# Tuning a nanobody against HapK, side chain by side chain

The target was the REDY-like protein HapK from Atribacterota.

Target sequence: MKQMQVIINLFNLKPGADAEEFKKWSKKVDQRTAPSQKGVYSLKVVELKKNDKGVNYQFAEIIKVLSNEAWEEALKTDEMIEVVKQWGKWGDSSSLVSWYGDLF

Starting nanobody, numbered sequentially rather than by an antibody scheme: QVQLQESGGGLVQAGSSLRLACAATGSTLDIVNMGWYRQAPGKQRGMVAIIKSNDRTKYADSVKGRFTISRDNAKNTVYLQMNSLKPEDTATYYCHARRVRVDGTTAEEFDYWGQGTQVTVSS

In silico complex, binder last:
């Protein structure tokens, strides 16, 4: 049994991007492709609801992995390179904030 | 606990087709890939075909274009359609499944093998 790590990404879509198209693509492609990679156990995307604390992101991405190193290796695969390129159709990369940590 | 049961092997003439099946039972919800490996006498067990959880497939070069792996999600069964069989395809064919169990904050990975089914291709 190994303790998992989690990658947390927050991001917005580009101005004018079709959010429904993005969500359909995310479920069909991103969320299926990432967990097919070695050491990646799930990728889920949350559409964030409004809060009163000022800082707003449209989406959070939560990725359960063996380790951050395994995630970095997964990102180098041809499948994941293609998925990241497709994400760029909708995603605003300048908004992306990323963490990883130990799941306890 | 995953049990794998192969079927469909046999003795056929070169140029014939066979369809292997592998049914998975037990704790099958977290299987992340399934596939077929083969071992001929005096050789190491080698990958033949794999189907991943995203439905992507991989094949050994020696079988590309002749063999097709497919999956019946409702039955947790994978199939190997083997066309244009050659004497070189003679081997014991083993089903393989990789399972990942996530339990709270931890994960564990398991590999399971079937007992094997013999495929013999005569010239």
């Amino acid at each position: 049994m190994k303790q998992m790590q989690v990658i947390i990404n927050l991001f917005n879509l580009k101005p004018g991007a079709d959010a429904e198209e993005f969500k359909k693509w995310s479920k069909k492609v991103d969320q299926r492709t990432a967990p097919s990679q070695k050491g990646v156990y799930s990728l889920k995307v949350v559409e964030l609801k409004k809060n009163d604390k000022g800082v707003n992101y449209q989406f959070a991405e939560i990725i359960k992995v063996l380790s951050n190193e395994a995630w970095e290796e997964a990102l180098k695969t041809d499948e994941m390179i293609e998925v990241v390129k497709q994400w760029g159709k909708w995603g605003d990369s300048s908004s992306l904030v990323s963490w990883y940590g130990d799941l306890f | 606990q995953v049990q794998l049961q192969e079927s469909g092997g046999g003795l056929v003439q070169a140029g014939s087709s066979l369809r292997l099946a592998c049914a998975a039972t037990g704790s099958t919800l977290d299987i992340v890939n399934m596939g077929w490996y083969r071992q001929a006498p005096g050789k190491q067990r080698g990958m033949v075909a794999i189907i991943k959880s995203n439905d992507r497939t991989k094949y050994a070069d020696s079988v590309k274009g002749r063999f097709t792996i497919s999956r019946d999600n409702a039955k947790n069964t994978v199939y190997l359609q083997m066309n244009s069989l050659k004497p070189e395809d003679t081997a014991t064919y083993y089903c393989h499944a990789r399972r990942v169990r996530v339990d709270g904050t931890t994960a564990e990975e398991f590999d399971y093998w079937g007992q094997g089914t013999q495929v013999t291709v005569s010239s």

All structures and binding outcomes here are computational predictions, and none has been measured.

## Round 1: A107V

The predicted affinity for A107V was lower than that of the starting design. The change put a branched side chain into the binder's CDR3 loop, but neither version had a reliable placement on the target, so contacts could not explain the drop. The starting design remained the parent.

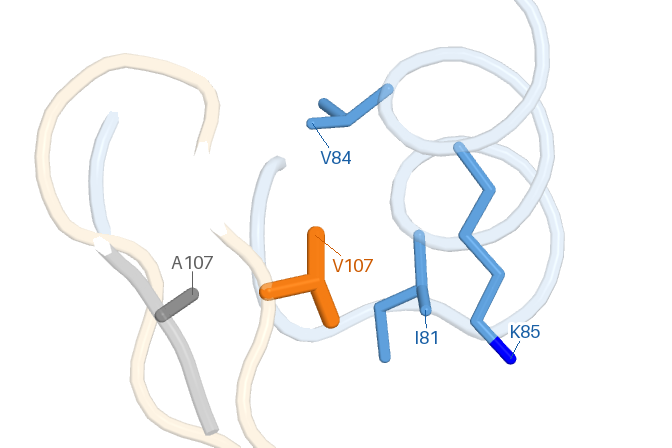
A107V near target I81, V84 and K85, with the parent laid onto the variant's pose (old side chain gray, new one orange, target residues blue). Dashes in these pictures mark polar contacts in a single prediction; the description keeps to bonds found in a majority of the models.

## Round 2: N33I and R101L

N33I with R101L was expected to leave binding about as it was. In CDR1, the new isoleucine only grazed target S36, while the CDR3 leucine brushed target M1. Neither hydrophobic side chain seemed to find much surface to cover, and the pair was not kept.

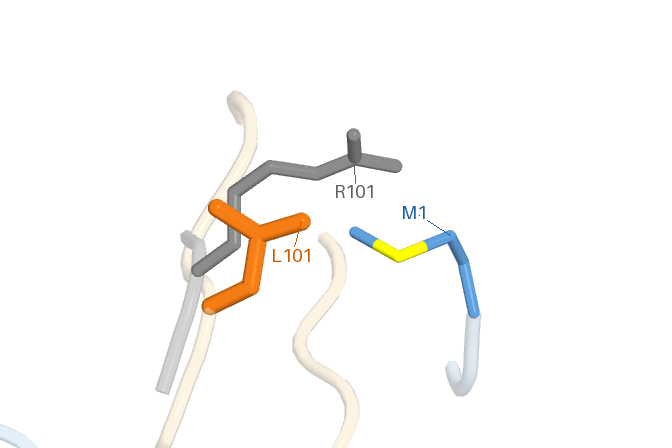
R101L beside target M1.

## Round 3: R56Y and V102I

The form carrying R56Y and V102I was predicted to grip the target more tightly. Unlike its parent, it settled into a defined pose, with Y56 in CDR2 against the target's helical E79 and I102 in CDR3 against target Y41, on a strand.

Isoleucine offers an aromatic ring more hydrocarbon than valine does, and tyrosine offers a flat face to glutamate's carbon stem. Either change could have been responsible, and both went into the new parent.

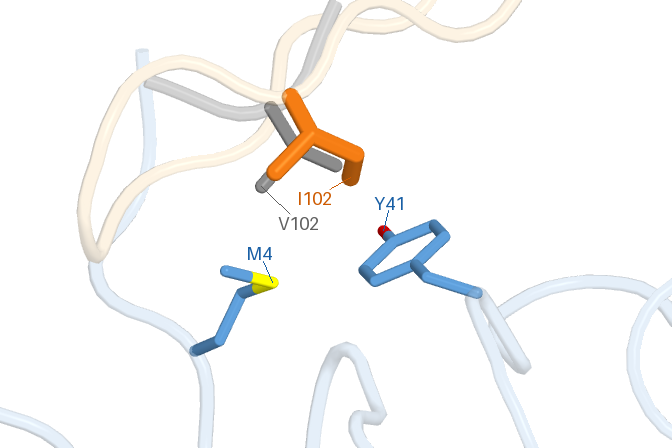
V102I beside target M4 and Y41.

## Round 4: K52Y and E109Y

K52Y and E109Y left the nanobody a far weaker predicted binder, with no dependable pose. In the parent, binder K52 had rested against target S36 and formed a salt bridge with target E79. Binder E109 had both packed against and hydrogen-bonded to target Y41.

Tyrosine cannot replace lysine's charge, and its ring may have crowded either site. The pair was discarded.

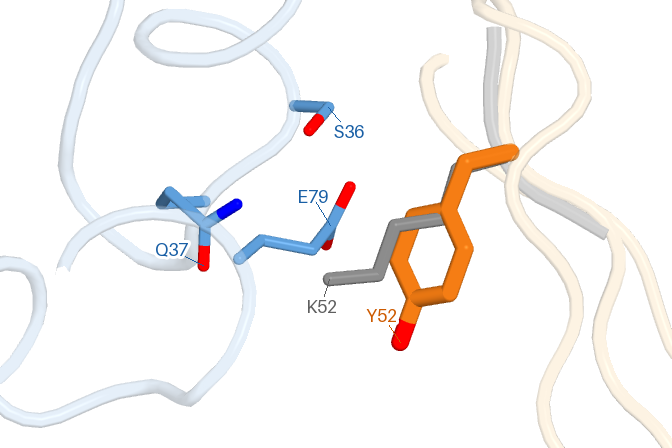
K52Y near target S36, Q37 and E79, with the variant laid onto the parent's pose.

## Round 5: D55E

In the D55E variant, modelled recognition of the target was about equal to the parent's. The longer CDR2 side chain kept its negative charge but lost the salt bridge to target R32. A backbone hydrogen bond linking binder S53 to that arginine also disappeared. This suggested that neither link contributed much, and D55 stayed.

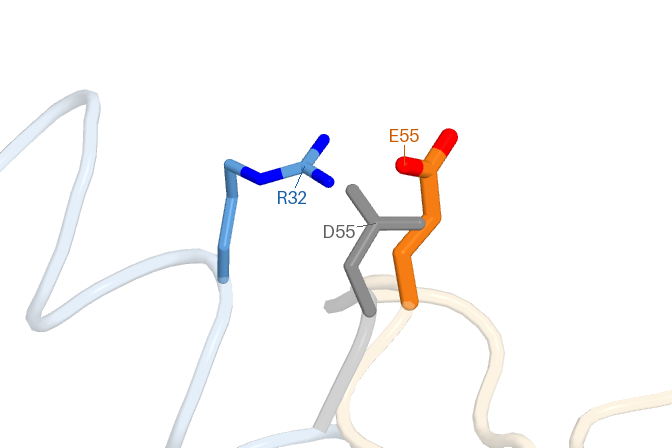
D55E beside target R32.

## Round 6: K52N, N54L and Y56N

Bearing K52N, N54L and Y56N, the nanobody was predicted to bind far less strongly and could no longer be placed reliably. All three original CDR2 residues had met target E79: K52 through charge, N54 through a hydrogen bond and Y56 through packing. Binder N54 had also packed against target R32 and T33 and hydrogen-bonded to T33 and S36.

Removing a charge, an amide and a ring probably dismantled this network, though their separate costs were unknown. The parent was retained.

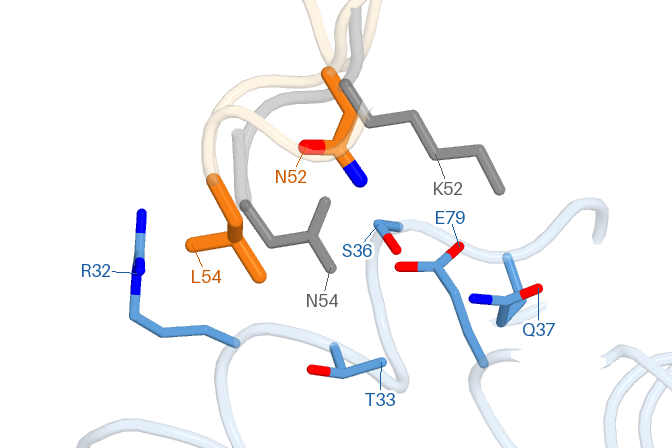
N54L and K52N near target R32, T33, S36 and E79, with the variant laid onto the parent's pose.

## Round 7: D55G and V100I

Computed affinity for D55G with V100I fell, and the pose became uncertain. Binder D55 had paired with target R32, and binder V100 had leaned on target Y41.

Since D55E had lost the same salt bridge harmlessly, that loss alone was an unlikely cause. Glycine may have loosened CDR2, or isoleucine may have been too bulky beside the ring. Neither was kept.

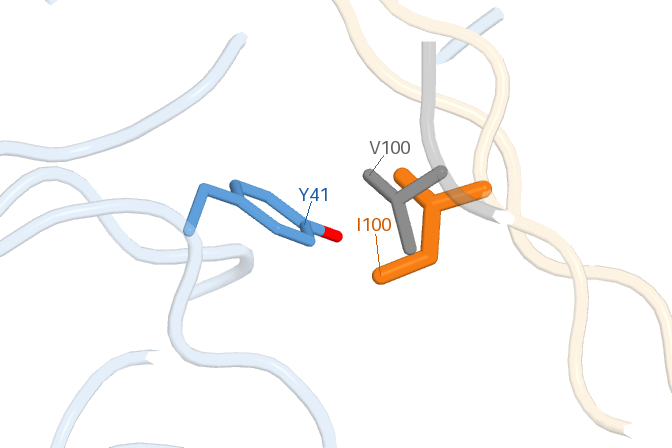
V100I beside target Y41.

## Round 8: Y56F and T105I

Y56F with T105I was expected to weaken binding greatly, and no trustworthy pose emerged. Y56F removed the hydroxyl from the ring lying against target E79. In CDR3, T105 had hydrogen-bonded to target Q3, paired backbone to backbone with target M4, and packed against target L103 and F104.

The missing hydroxyl at 56 or the larger side chain at 105 could have been at fault. Both changes were dropped.

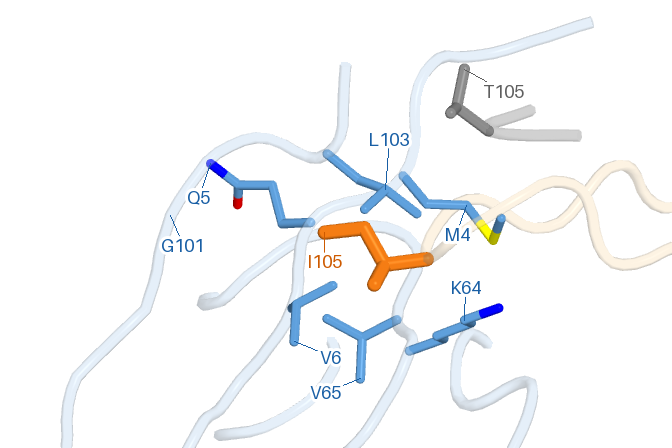
T105I near target residues including M4, V6 and L103, with the variant laid onto the parent's pose.

## Round 9: S53D and V100E

The S53D and V100E form had a much looser predicted grip and no reliable pose. Binder S53 had made a backbone hydrogen bond with target R32, while binder V100 had given target Y41 a nonpolar partner. Burying glutamate against that ring would plausibly be costly, although the aspartate could also have disturbed CDR2. The parent stood.

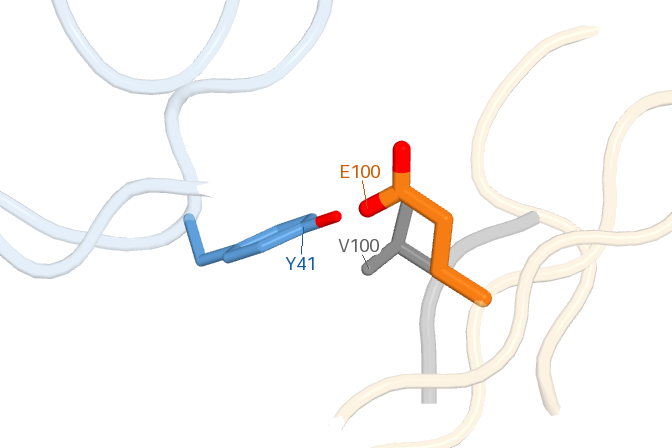
V100E beside target Y41.

## Round 10: V100Y and E109Y

V100Y and E109Y made the nanobody a much weaker binder in the prediction, with its placement unresolved. Both original residues had contacted target Y41, so two new rings may have overfilled the space around it. E109Y had now appeared in two large losses, but never alone. This pair was also set aside.

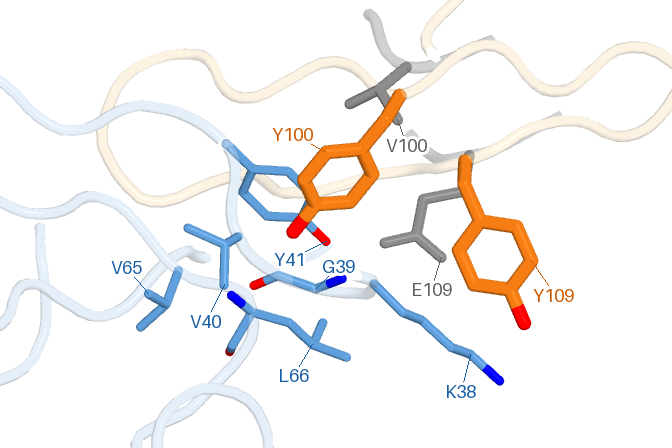
V100Y and E109Y near target K38, G39, Y41 and L66, with the variant laid onto the parent's pose.

## Round 11: T106Y

In the T106Y variant, predicted recognition improved over the parent. Like the threonine before it, this CDR3 tyrosine lay against target M1, K2 and Q3, and its broad ring may have covered that N-terminal stretch more fully.

The gain came even though binder T105 lost its hydrogen bond to target Q3, and binder R98 came close to the likewise positive target K38. T106Y was carried forward.

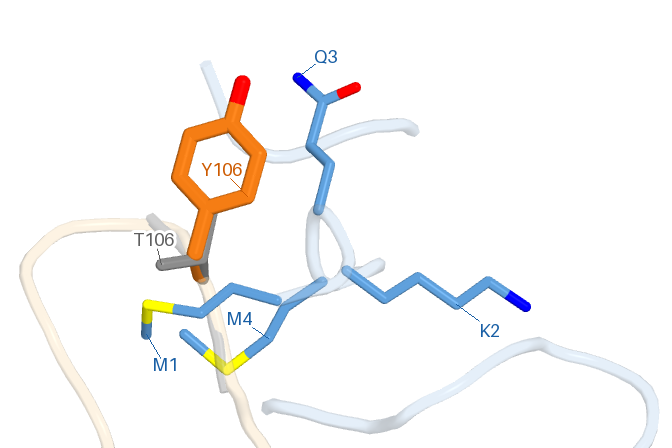
T106Y beside target M1, K2, Q3 and M4.

## Round 12: N33V, V100A and D111E

With N33V, V100A and D111E, the nanobody was computed to bind more strongly. Binder A100 still reached target Y41 despite its smaller size. Binder positions 33 and 111, previously without lasting contacts, now lightly touched target S36 and K38, respectively.

Meanwhile, binder R98 gained a hydrogen bond to the backbone of target S36 and lost its like-charge encounter with K38. The loop may have seated more comfortably, but no single change could be credited. All three joined the parent.

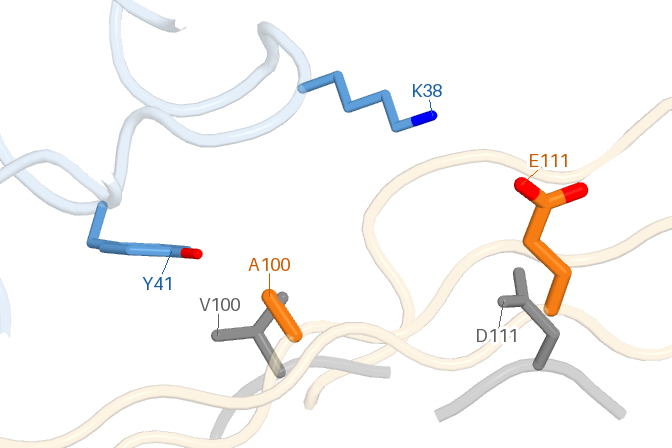
V100A and D111E with target K38 and Y41.

## Round 13: R99Q and T105V

Predicted affinity rose for R99Q with T105V. Binder position 99 made no persistent target contact before or after. Binder V105 preserved the backbone pairing with target M4 and the packing against target L103 and F104.

Valine is about threonine's size but swaps the hydroxyl for a methyl, which may suit those hydrophobic neighbours without adding isoleucine's bulk. An indirect effect of R99Q was also possible, and both were kept.

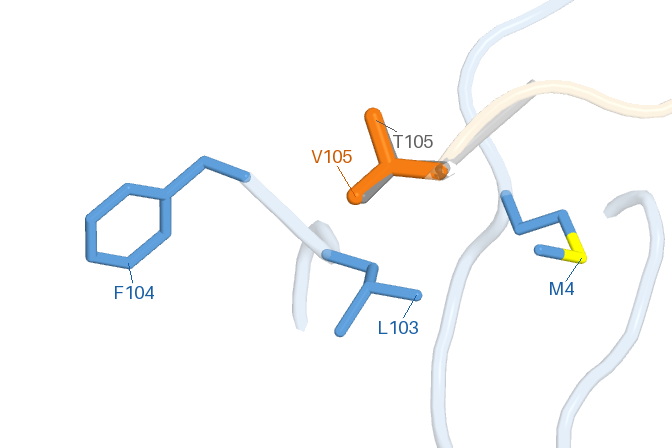
T105V beside target M4, L103 and F104.

## Round 14: D55Q

D55Q was expected to make little difference to binding. The salt bridge to target R32 vanished, and binder N54 lost its packing against target R32 and S36 and its hydrogen bond to target E79. A new salt bridge between binder E111 and target K38 may have compensated. D55 again looked replaceable, though it stayed in the parent.

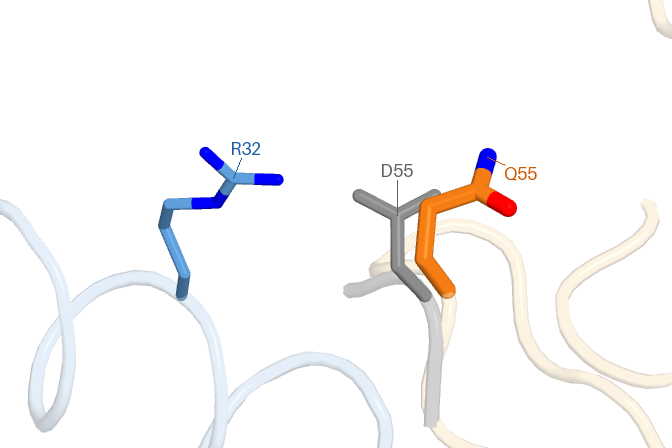
D55Q beside target R32.

## Round 15: N54D

The N54D form was modelled to grip the target far less tightly. Asparagine had nestled against target R32 and S36 and hydrogen-bonded to target E79, whereas aspartate held no stable contact. Binder D55 also lost its salt bridge to R32, and binder Y56 its packing against E79.

The two side chains are similar in shape, so chemistry was the likely cause: a hydrogen-bond donor had become a negative charge facing a glutamate. The leucine tried earlier also lacked that donor. N54 was retained.

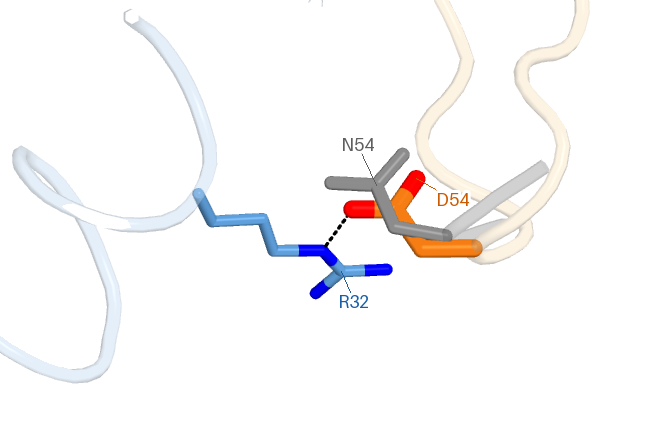
N54D near target R32, with the parent laid onto the variant's pose.

## Round 16: D103E

D103E left the nanobody about as good a predicted binder as its parent. Either acid at this CDR3 position rested against target M1, so the extra methylene apparently added little. The change was not adopted.

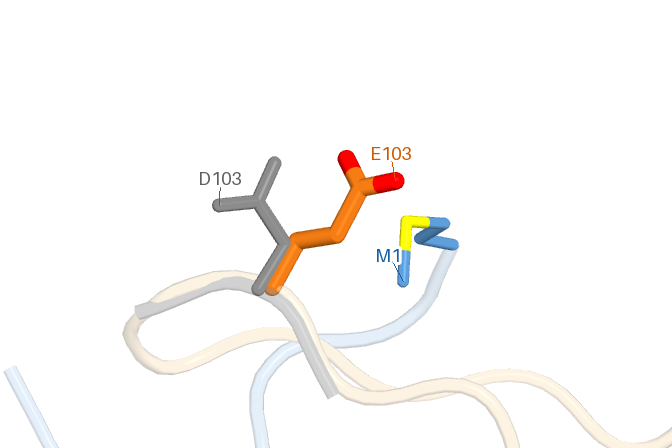
D103E beside target M1.

## Round 17: I102M and Y106N

In the variant with I102M and Y106N, computed recognition roughly matched the parent's. The flexible methionine kept contact with target Y41 and also reached target M4 and K64. The asparagine still packed against target M1 and K2, but met Q3 through a hydrogen bond to its backbone.

These new contacts may have offset the loss of the ring, or both changes may have been neutral. The parent stayed.

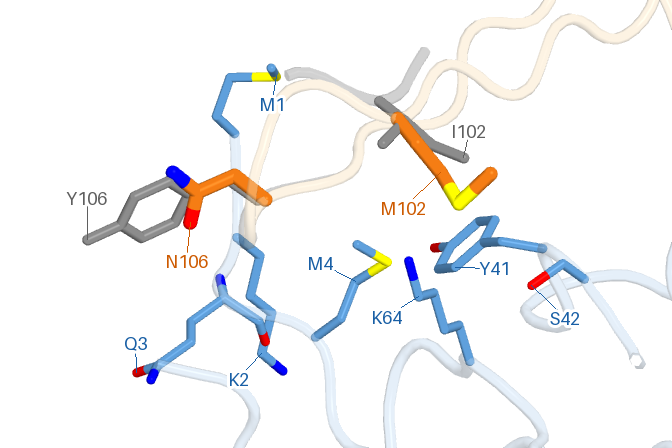
Y106N and I102M with target residues including M1, K2, Q3, M4, Y41 and K64.

## Round 18: F110L

Bearing F110L, the nanobody was predicted to bind more strongly. Neither side chain at this CDR3 position had a lasting target contact, so direct interactions did not explain the gain. Neighbouring binder E109 began packing against target K38, which hinted at a shift in the loop. F110L was kept.

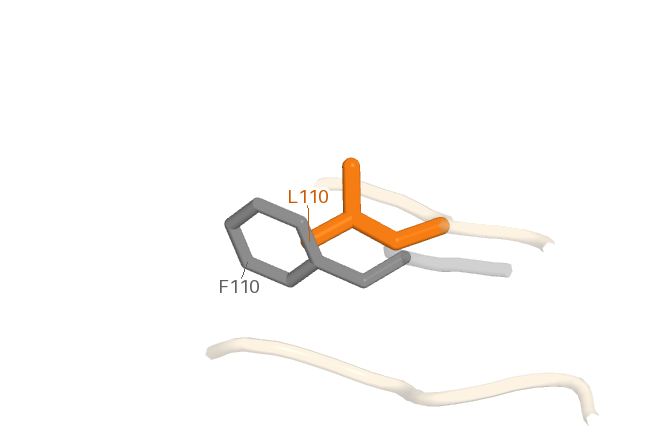
F110L, with no target residue close enough to be drawn.

## The resulting design

The round 18 variant was the best overall, with predicted binding far better than the start and a confidently modelled interface. It carried N33V, R56Y, R99Q, V100A, V102I, T105V, T106Y, F110L and D111E.

Final sequence: QVQLQESGGGLVQAGSSLRLACAATGSTLDIVVMGWYRQAPGKQRGMVAIIKSNDYTKYADSVKGRFTISRDNAKNTVYLQMNSLKPEDTATYYCHARQARIDGVYAEELEYWGQGTQVTVSS

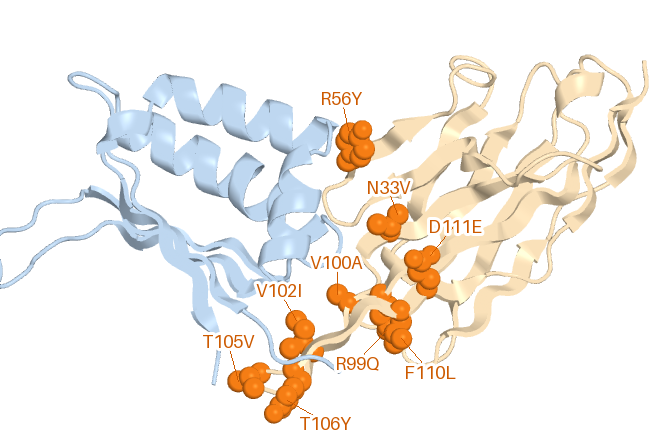
The final complex, with the target pale blue, the binder pale orange and side chains that differ from the start as orange spheres.

## What HapK wants from a binder

On the target's helical patch of R32, S36 and E79, the predictions favored a CDR2 with positive K52, a neutral hydrogen-bond donor at N54 and an aromatic Y56. The evidence was clearest at 54, where introducing an acid was very costly on its own. The salt bridge from binder D55 appeared dispensable.

Around target Y41, they favored a small nonpolar residue at binder position 100, a larger hydrophobic one at 102, and E109, which hydrogen-bonded to Y41 and the backbone of target G39. Nearby, binder R98 engaged target S36 and K38, and leucine was preferred to phenylalanine at binder position 110.

At the target's termini, binder V105 and A107 paired with the backbones of target M4 and K2. The predictions favored compact side chains at both positions, with V105 facing target L103 and F104, and tyrosine over threonine between them at 106.

Besides an acid at 54, the binder changes to treat warily were bulk or charge at 100, tyrosine at 109, isoleucine at 105 and replacement of K52 or Y56, though each of these was tried only alongside other changes.